Side-chain swaps in a minibinder against a CSL zinc finger

The starting design was a helical minibinder of 91 residues that laid its third and fourth helices against the strands and loops of a CSL zinc finger from the Terrabacteria group. Every structure and binding outcome here came from computation, and nothing was measured.

Target sequence: MRTQRVYSSQEYHSGYGAGDGDTERYEYLCPCGNGRVIEEHDNIPGFREHDVWLQCPECSKKYRLDASGSVRNWQLVKLSHKIN

Starting binder: QAFKEFLREISGGRMSEEEIELLEKRLEYYKEKLREYWDEVDRIGQEIVEELMRELREKFGESHEVRRAMRDVILKIRKEIHEERKRALSQ

On the binder's fourth helix, R67, R68 and R71 met an acidic patch formed by target E40, D42 and D51. Binder V49 and M70 rested on target F47, while binder R78, K79 and H82 gathered around target Y16. Each candidate was compared with the parent sequence, meaning the best design up to that point.

The first candidate, E58->A, was predicted to leave binding much as it was and was not kept. Neither glutamate nor alanine at this third-helix position made lasting contact with the target.

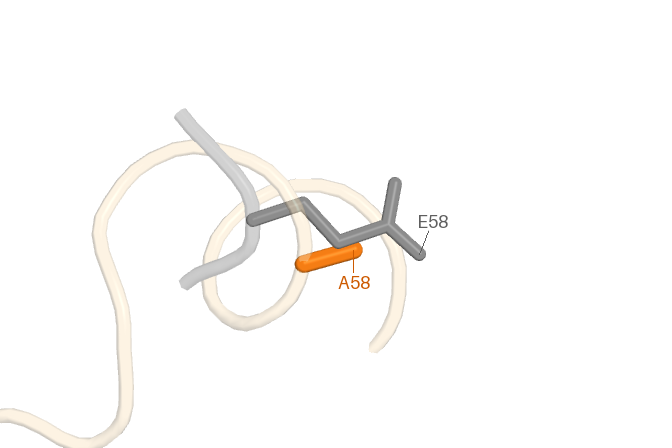
E58->A, with the old side chain gray and the new one orange; target residues, blue in the close-ups, are too distant to appear. Each close-up shows one of several predicted models, with close polar atoms joined by dashes; some don't hold up in repeat predictions, and the text doesn't count them.

Together, G45->I and R67->M were predicted to diminish binding severely. Binder G45, on the third helix, had grazed target G46, while binder R67 had formed salt bridges with target E40, D42 and D51. The candidate could not be placed reliably on the target. Lost charge pairing or crowding by isoleucine could each have been responsible.

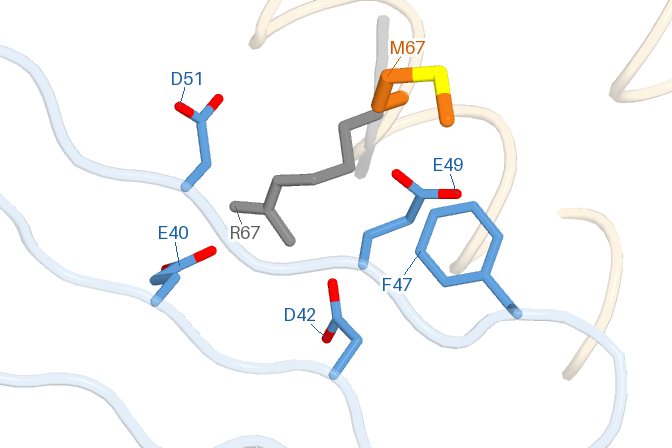
R67->M beside target E40, D42, F47, E49 and D51.

With R71->N, the design was expected to be a far weaker binder. The arginine had paired with target D42, hydrogen-bonded to target T23 and lain against target I44 and F47. No dependable pose emerged for asparagine, which is neutral and was probably too short to span these partners.

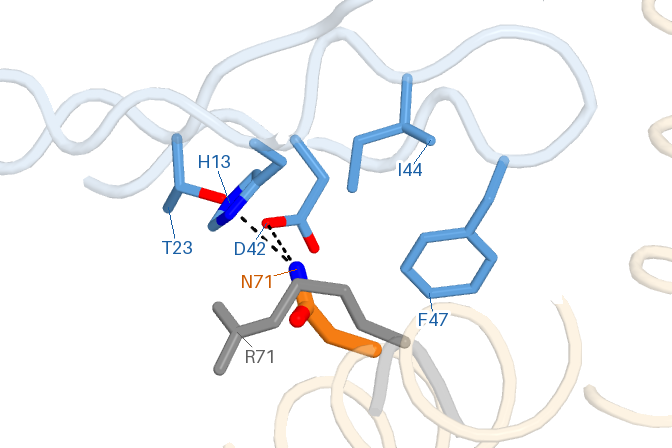
R71->N among target T23, D42, I44 and F47.

The swap R68->Q was predicted to be tolerated, without displacing the parent sequence. Glutamine replaced a salt bridge to target E40 with a hydrogen bond and removed a positive charge near target R25, effects that may have cancelled. Binder R71 also lost its hydrogen bond to target T23.

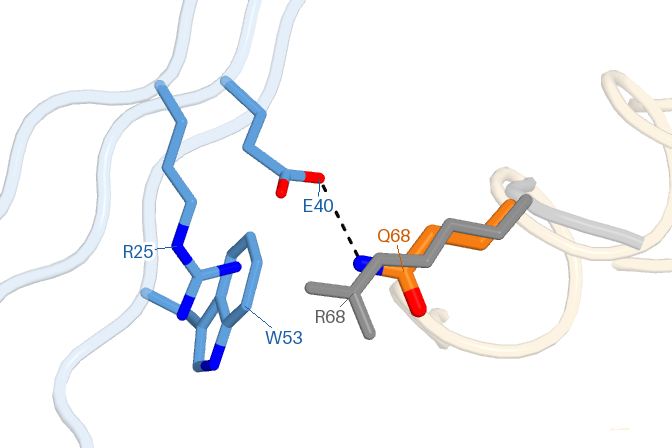
R68->Q near target R25, E40 and W53.

Pairing D42->L with R78->F was predicted to be damaging. Binder D42, on the third helix, had bonded to the backbone of target G46 and paired with target R48. Binder R78 had touched target Y16 and A18 and bonded to the backbone of target P45. Neither hydrophobic replacement can supply such polar links, though the new arrangement remained uncertain.

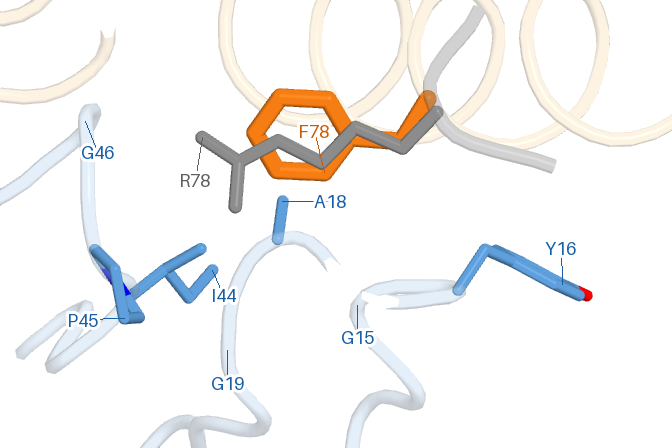
R78->F beside target Y16, A18 and P45.

Alone, R78->S was predicted to diminish binding. No trustworthy placement resulted, but serine presumably could neither cover target Y16 nor reach the backbone of target P45 as the long arginine had.

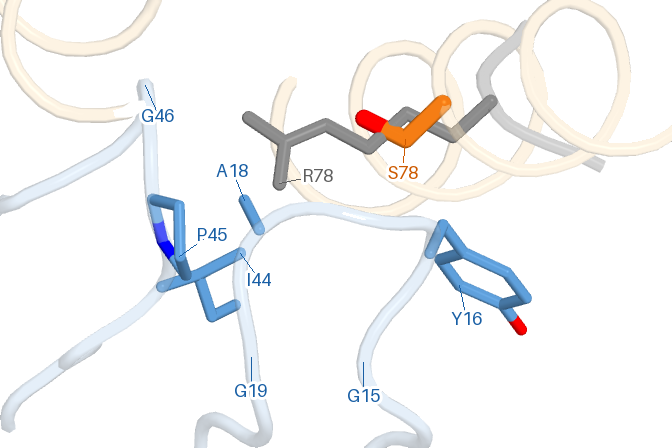
R78->S with target Y16, A18 and P45.

A candidate carrying D42->I and R67->E was expected to be a weaker binder. Its pose was unresolved. Isoleucine could not keep the salt bridge to target R48, and glutamate put negative charge where arginine had faced the target's acidic patch. Either swap could have accounted for the loss.

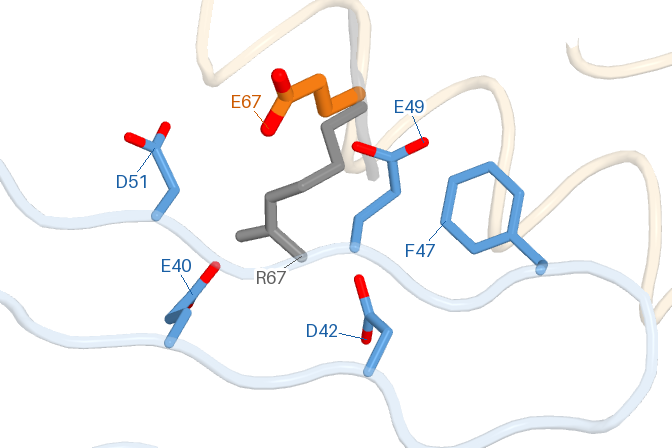
R67->E facing target E40, D42, E49 and D51.

The modelled interface deteriorated with L75->N. On the fourth helix, leucine had nestled against target H13 and I44. Asparagine kept touching the histidine and hydrogen-bonded to it, but lost the isoleucine, and several other contacts shifted. The new polar bond apparently did not repay the lost hydrophobic packing.

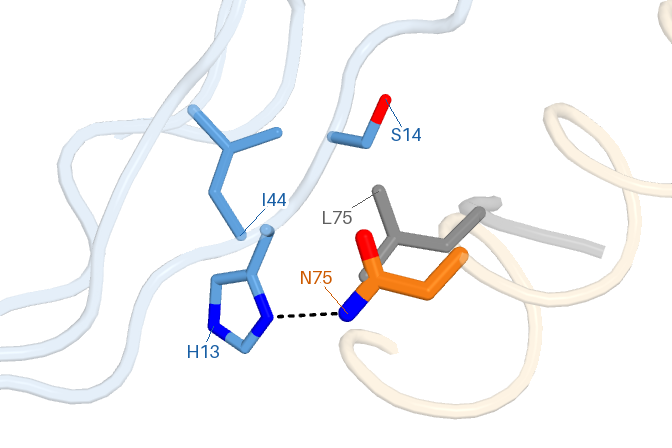
L75->N next to target H13, S14 and I44.

Combining R68->E and H82->N was predicted to be damaging. Glutamate would suit target R25 but repel target E40, the arginine's former partner, and asparagine lacks the ring that histidine had set against target Y16. With both changed and no reliable pose, the causes could not be separated.

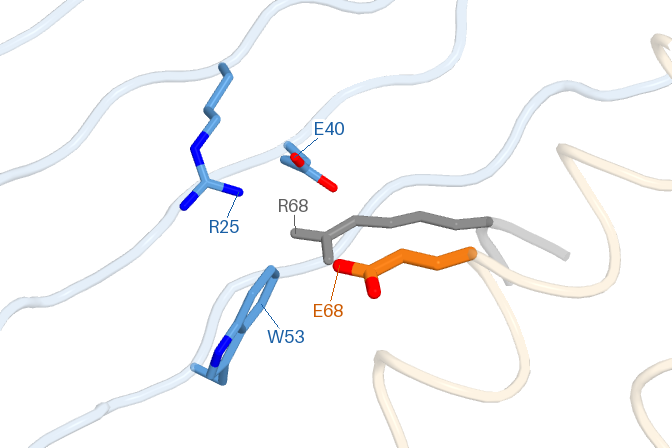
R68->E near target R25, E40 and W53.

Under R71->V, the modelled interface deteriorated. Valine still touched target D42, I44 and F47, but gave up the salt bridge and the hydrogen bond to target T23. Although binder R68 picked up a bridge to target D42, hydrophobic contact alone seemed insufficient at binder position 71.

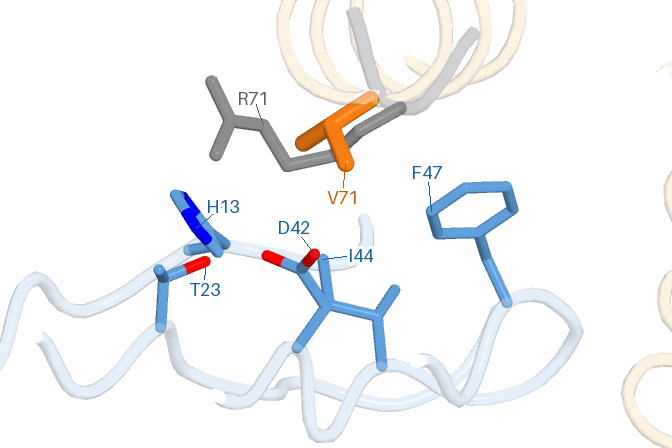
R71->V among target T23, D42, I44 and F47.

The pair A2->E and D72->E left predicted binding about level and was not retained. These positions, on the first and fourth helices, had no persistent target partner before or after. The hydrogen bond from binder R71 to target T23 vanished again at little cost, suggesting that this arginine's salt bridge mattered more.

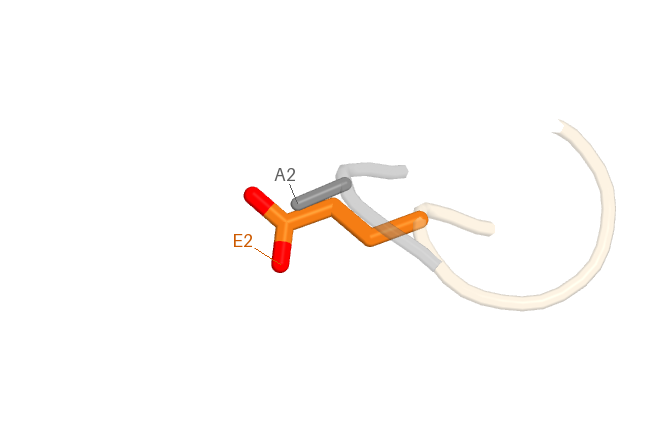
A2->E, with no target residue near enough to draw.

Swapping D42->V along with K79->T was predicted to diminish binding. Valine touched target A18 in place of the aspartate's polar links to target G46 and R48, and threonine only brushed target Y16, where lysine had lain. Both losses plausibly contributed.

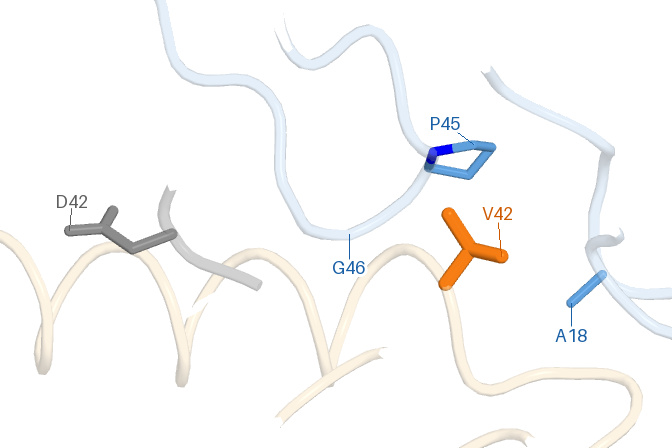
D42->V near target A18, P45 and G46, with the old binder laid onto the new pose.

The candidate with R71->N and R78->M was expected to be a weaker binder. It lacked the arginines that had engaged target D42 and the backbone of target P45, and it found no convincing placement. The contacts did not explain why the decline was milder than with R71->N alone.

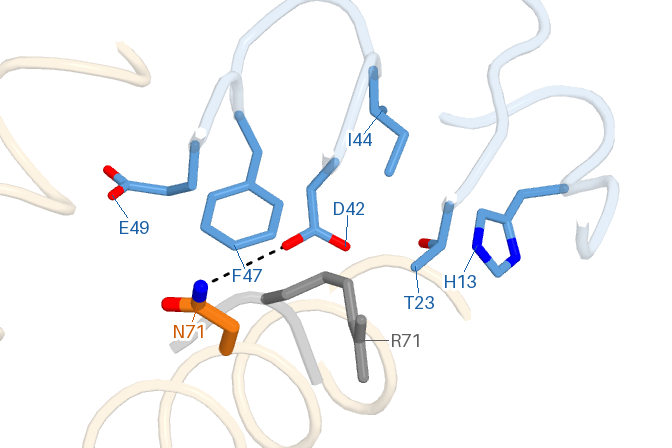
R71->N with target H13, T23, D42, I44 and F47.

Introducing S63->H and H82->W was predicted to boost binding greatly, and this candidate became the parent sequence. In a binder loop, S63 had lacked a steady partner, and histidine only skimmed target D51. Tryptophan lay against target Y16 as the old histidine had, perhaps covering it better with its broader ring system. Binder W38 and V41 also gained contact with target A18, and binder Q46 with target G46, while binder R67 and R78 shed some packing. Neither swap was tried alone, so the credit belonged to the pair.

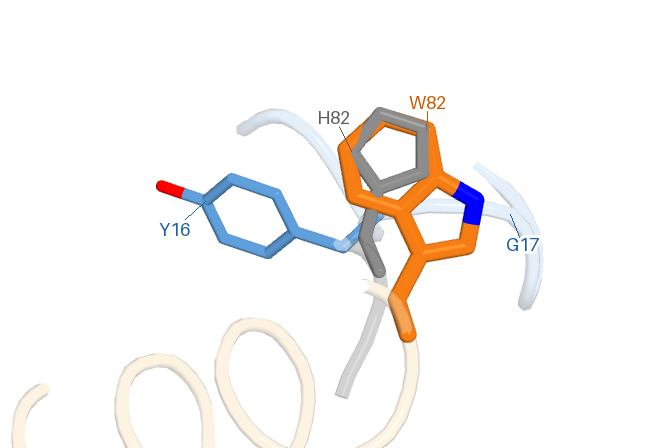
H82->W beside target Y16 and G17.

On this new parent, V49->R made the modelled interface deteriorate sharply. The third-helix valine had rested on target F47; arginine kept that contact and added a salt bridge to target E49. The contacts alone did not explain the drop, but burying a large charged group in a site suited to a small hydrophobic one may have been costly.

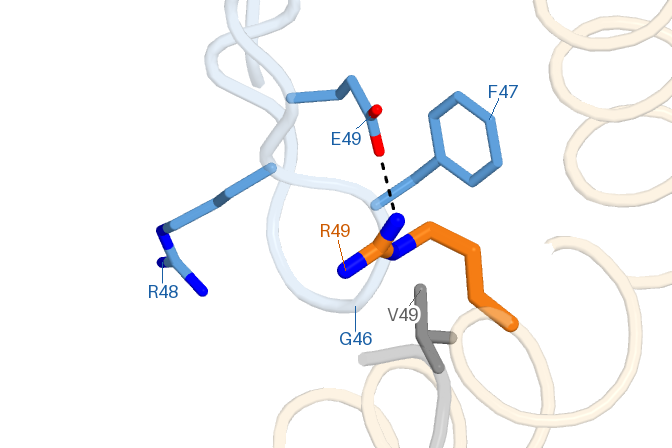
V49->R against target F47, R48 and E49.

When E58->A was tried on the parent carrying H63 and W82, it was predicted to be advantageous and was carried forward. Neither residue engaged the target steadily, so contacts offered no explanation. Alanine favors helices, but the same swap had been neutral in the starting design, so any such benefit apparently depended on the surrounding sequence.

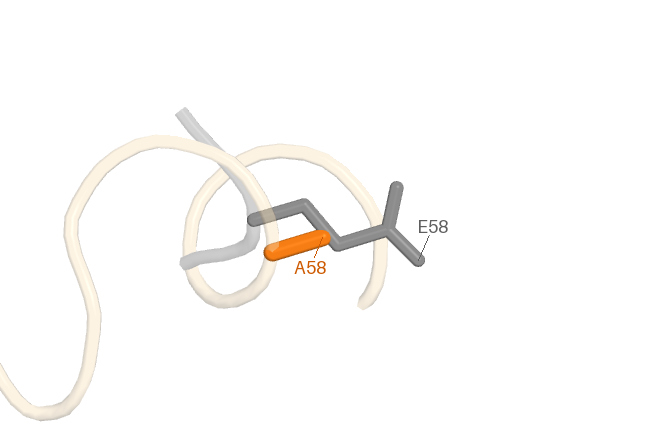
E58->A, with no target residue within drawing distance.

With L34->Q, a much weaker binder was expected. This second-helix position had no stable target contact in either form, yet binder W38 lost target A18 and binder R57 lost a bridge to target D51, while binder R71 and R78 gained packing. Leucine may have supported the binder's own fold and so positioned the interface indirectly.

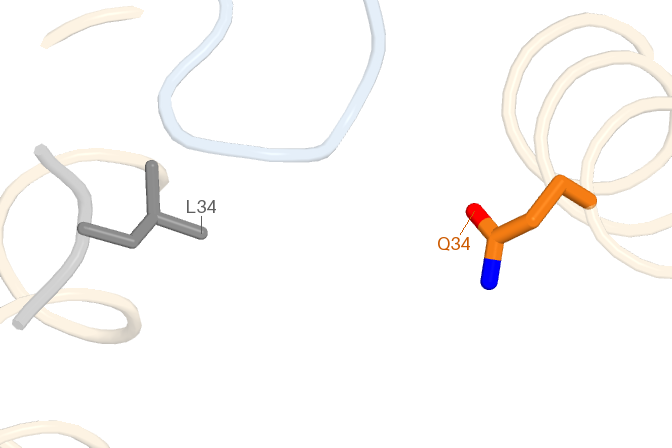
L34->Q, with the old binder laid onto the new pose and no target residue close enough to show.

The swap W82->Y was predicted to be tolerated, with no clear gain, so tryptophan stayed. Tyrosine likewise sat against target Y16, suggesting that either large aromatic ring could serve.

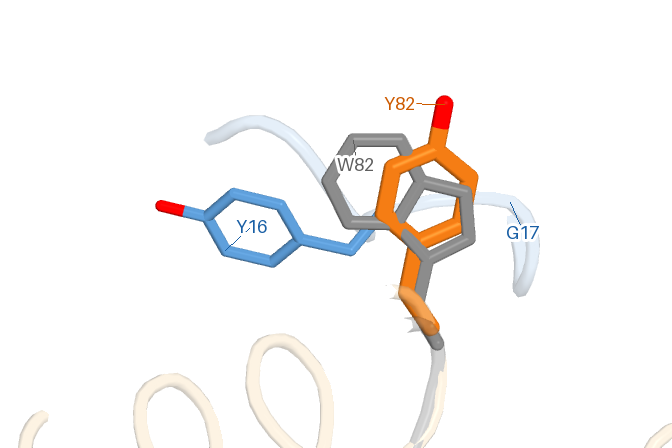
W82->Y beside target Y16 and G17.

The best design overall carried E58->A, S63->H and H82->W. It had a confidently modelled interface and was expected to be a far stronger binder than the starting design.

Final binder: QAFKEFLREISGGRMSEEEIELLEKRLEYYKEKLREYWDEVDRIGQEIVEELMRELRAKFGEHHEVRRAMRDVILKIRKEIWEERKRALSQ

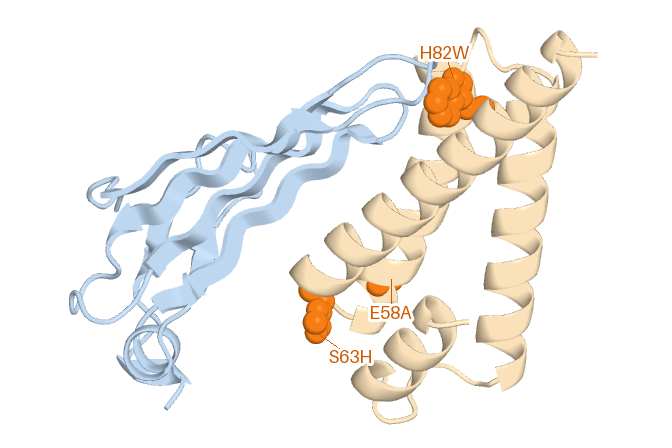
The whole final complex, with the target pale blue, the binder pale orange and the side chains changed from the start as orange spheres.

For this target, the predictions favored arginines at binder positions 67 and 71, where long side chains could lie across target F47 and pair with the acidic patch. Binder position 68 also accepted glutamine. Hydrophobic residues suited the neighboring surface, with binder V49, M70 and I74 on target F47 and binder L75 on target H13 and I44. Toward the target's loops, the favored binder had tryptophan or tyrosine at 82 against target Y16, arginine at 78 reaching the backbone of target P45, and aspartate at 42 linking target G46 and R48. The evidence for binder positions 42 and 67 came only from paired swaps.

The predictions disfavored shortening or neutralizing binder R71 and R78, facing the acidic patch with negative charge, and putting polar side chains at binder positions 49 and 75, even when these made a new salt bridge or hydrogen bond. They also favored keeping binder L34, although it had no target partner of its own.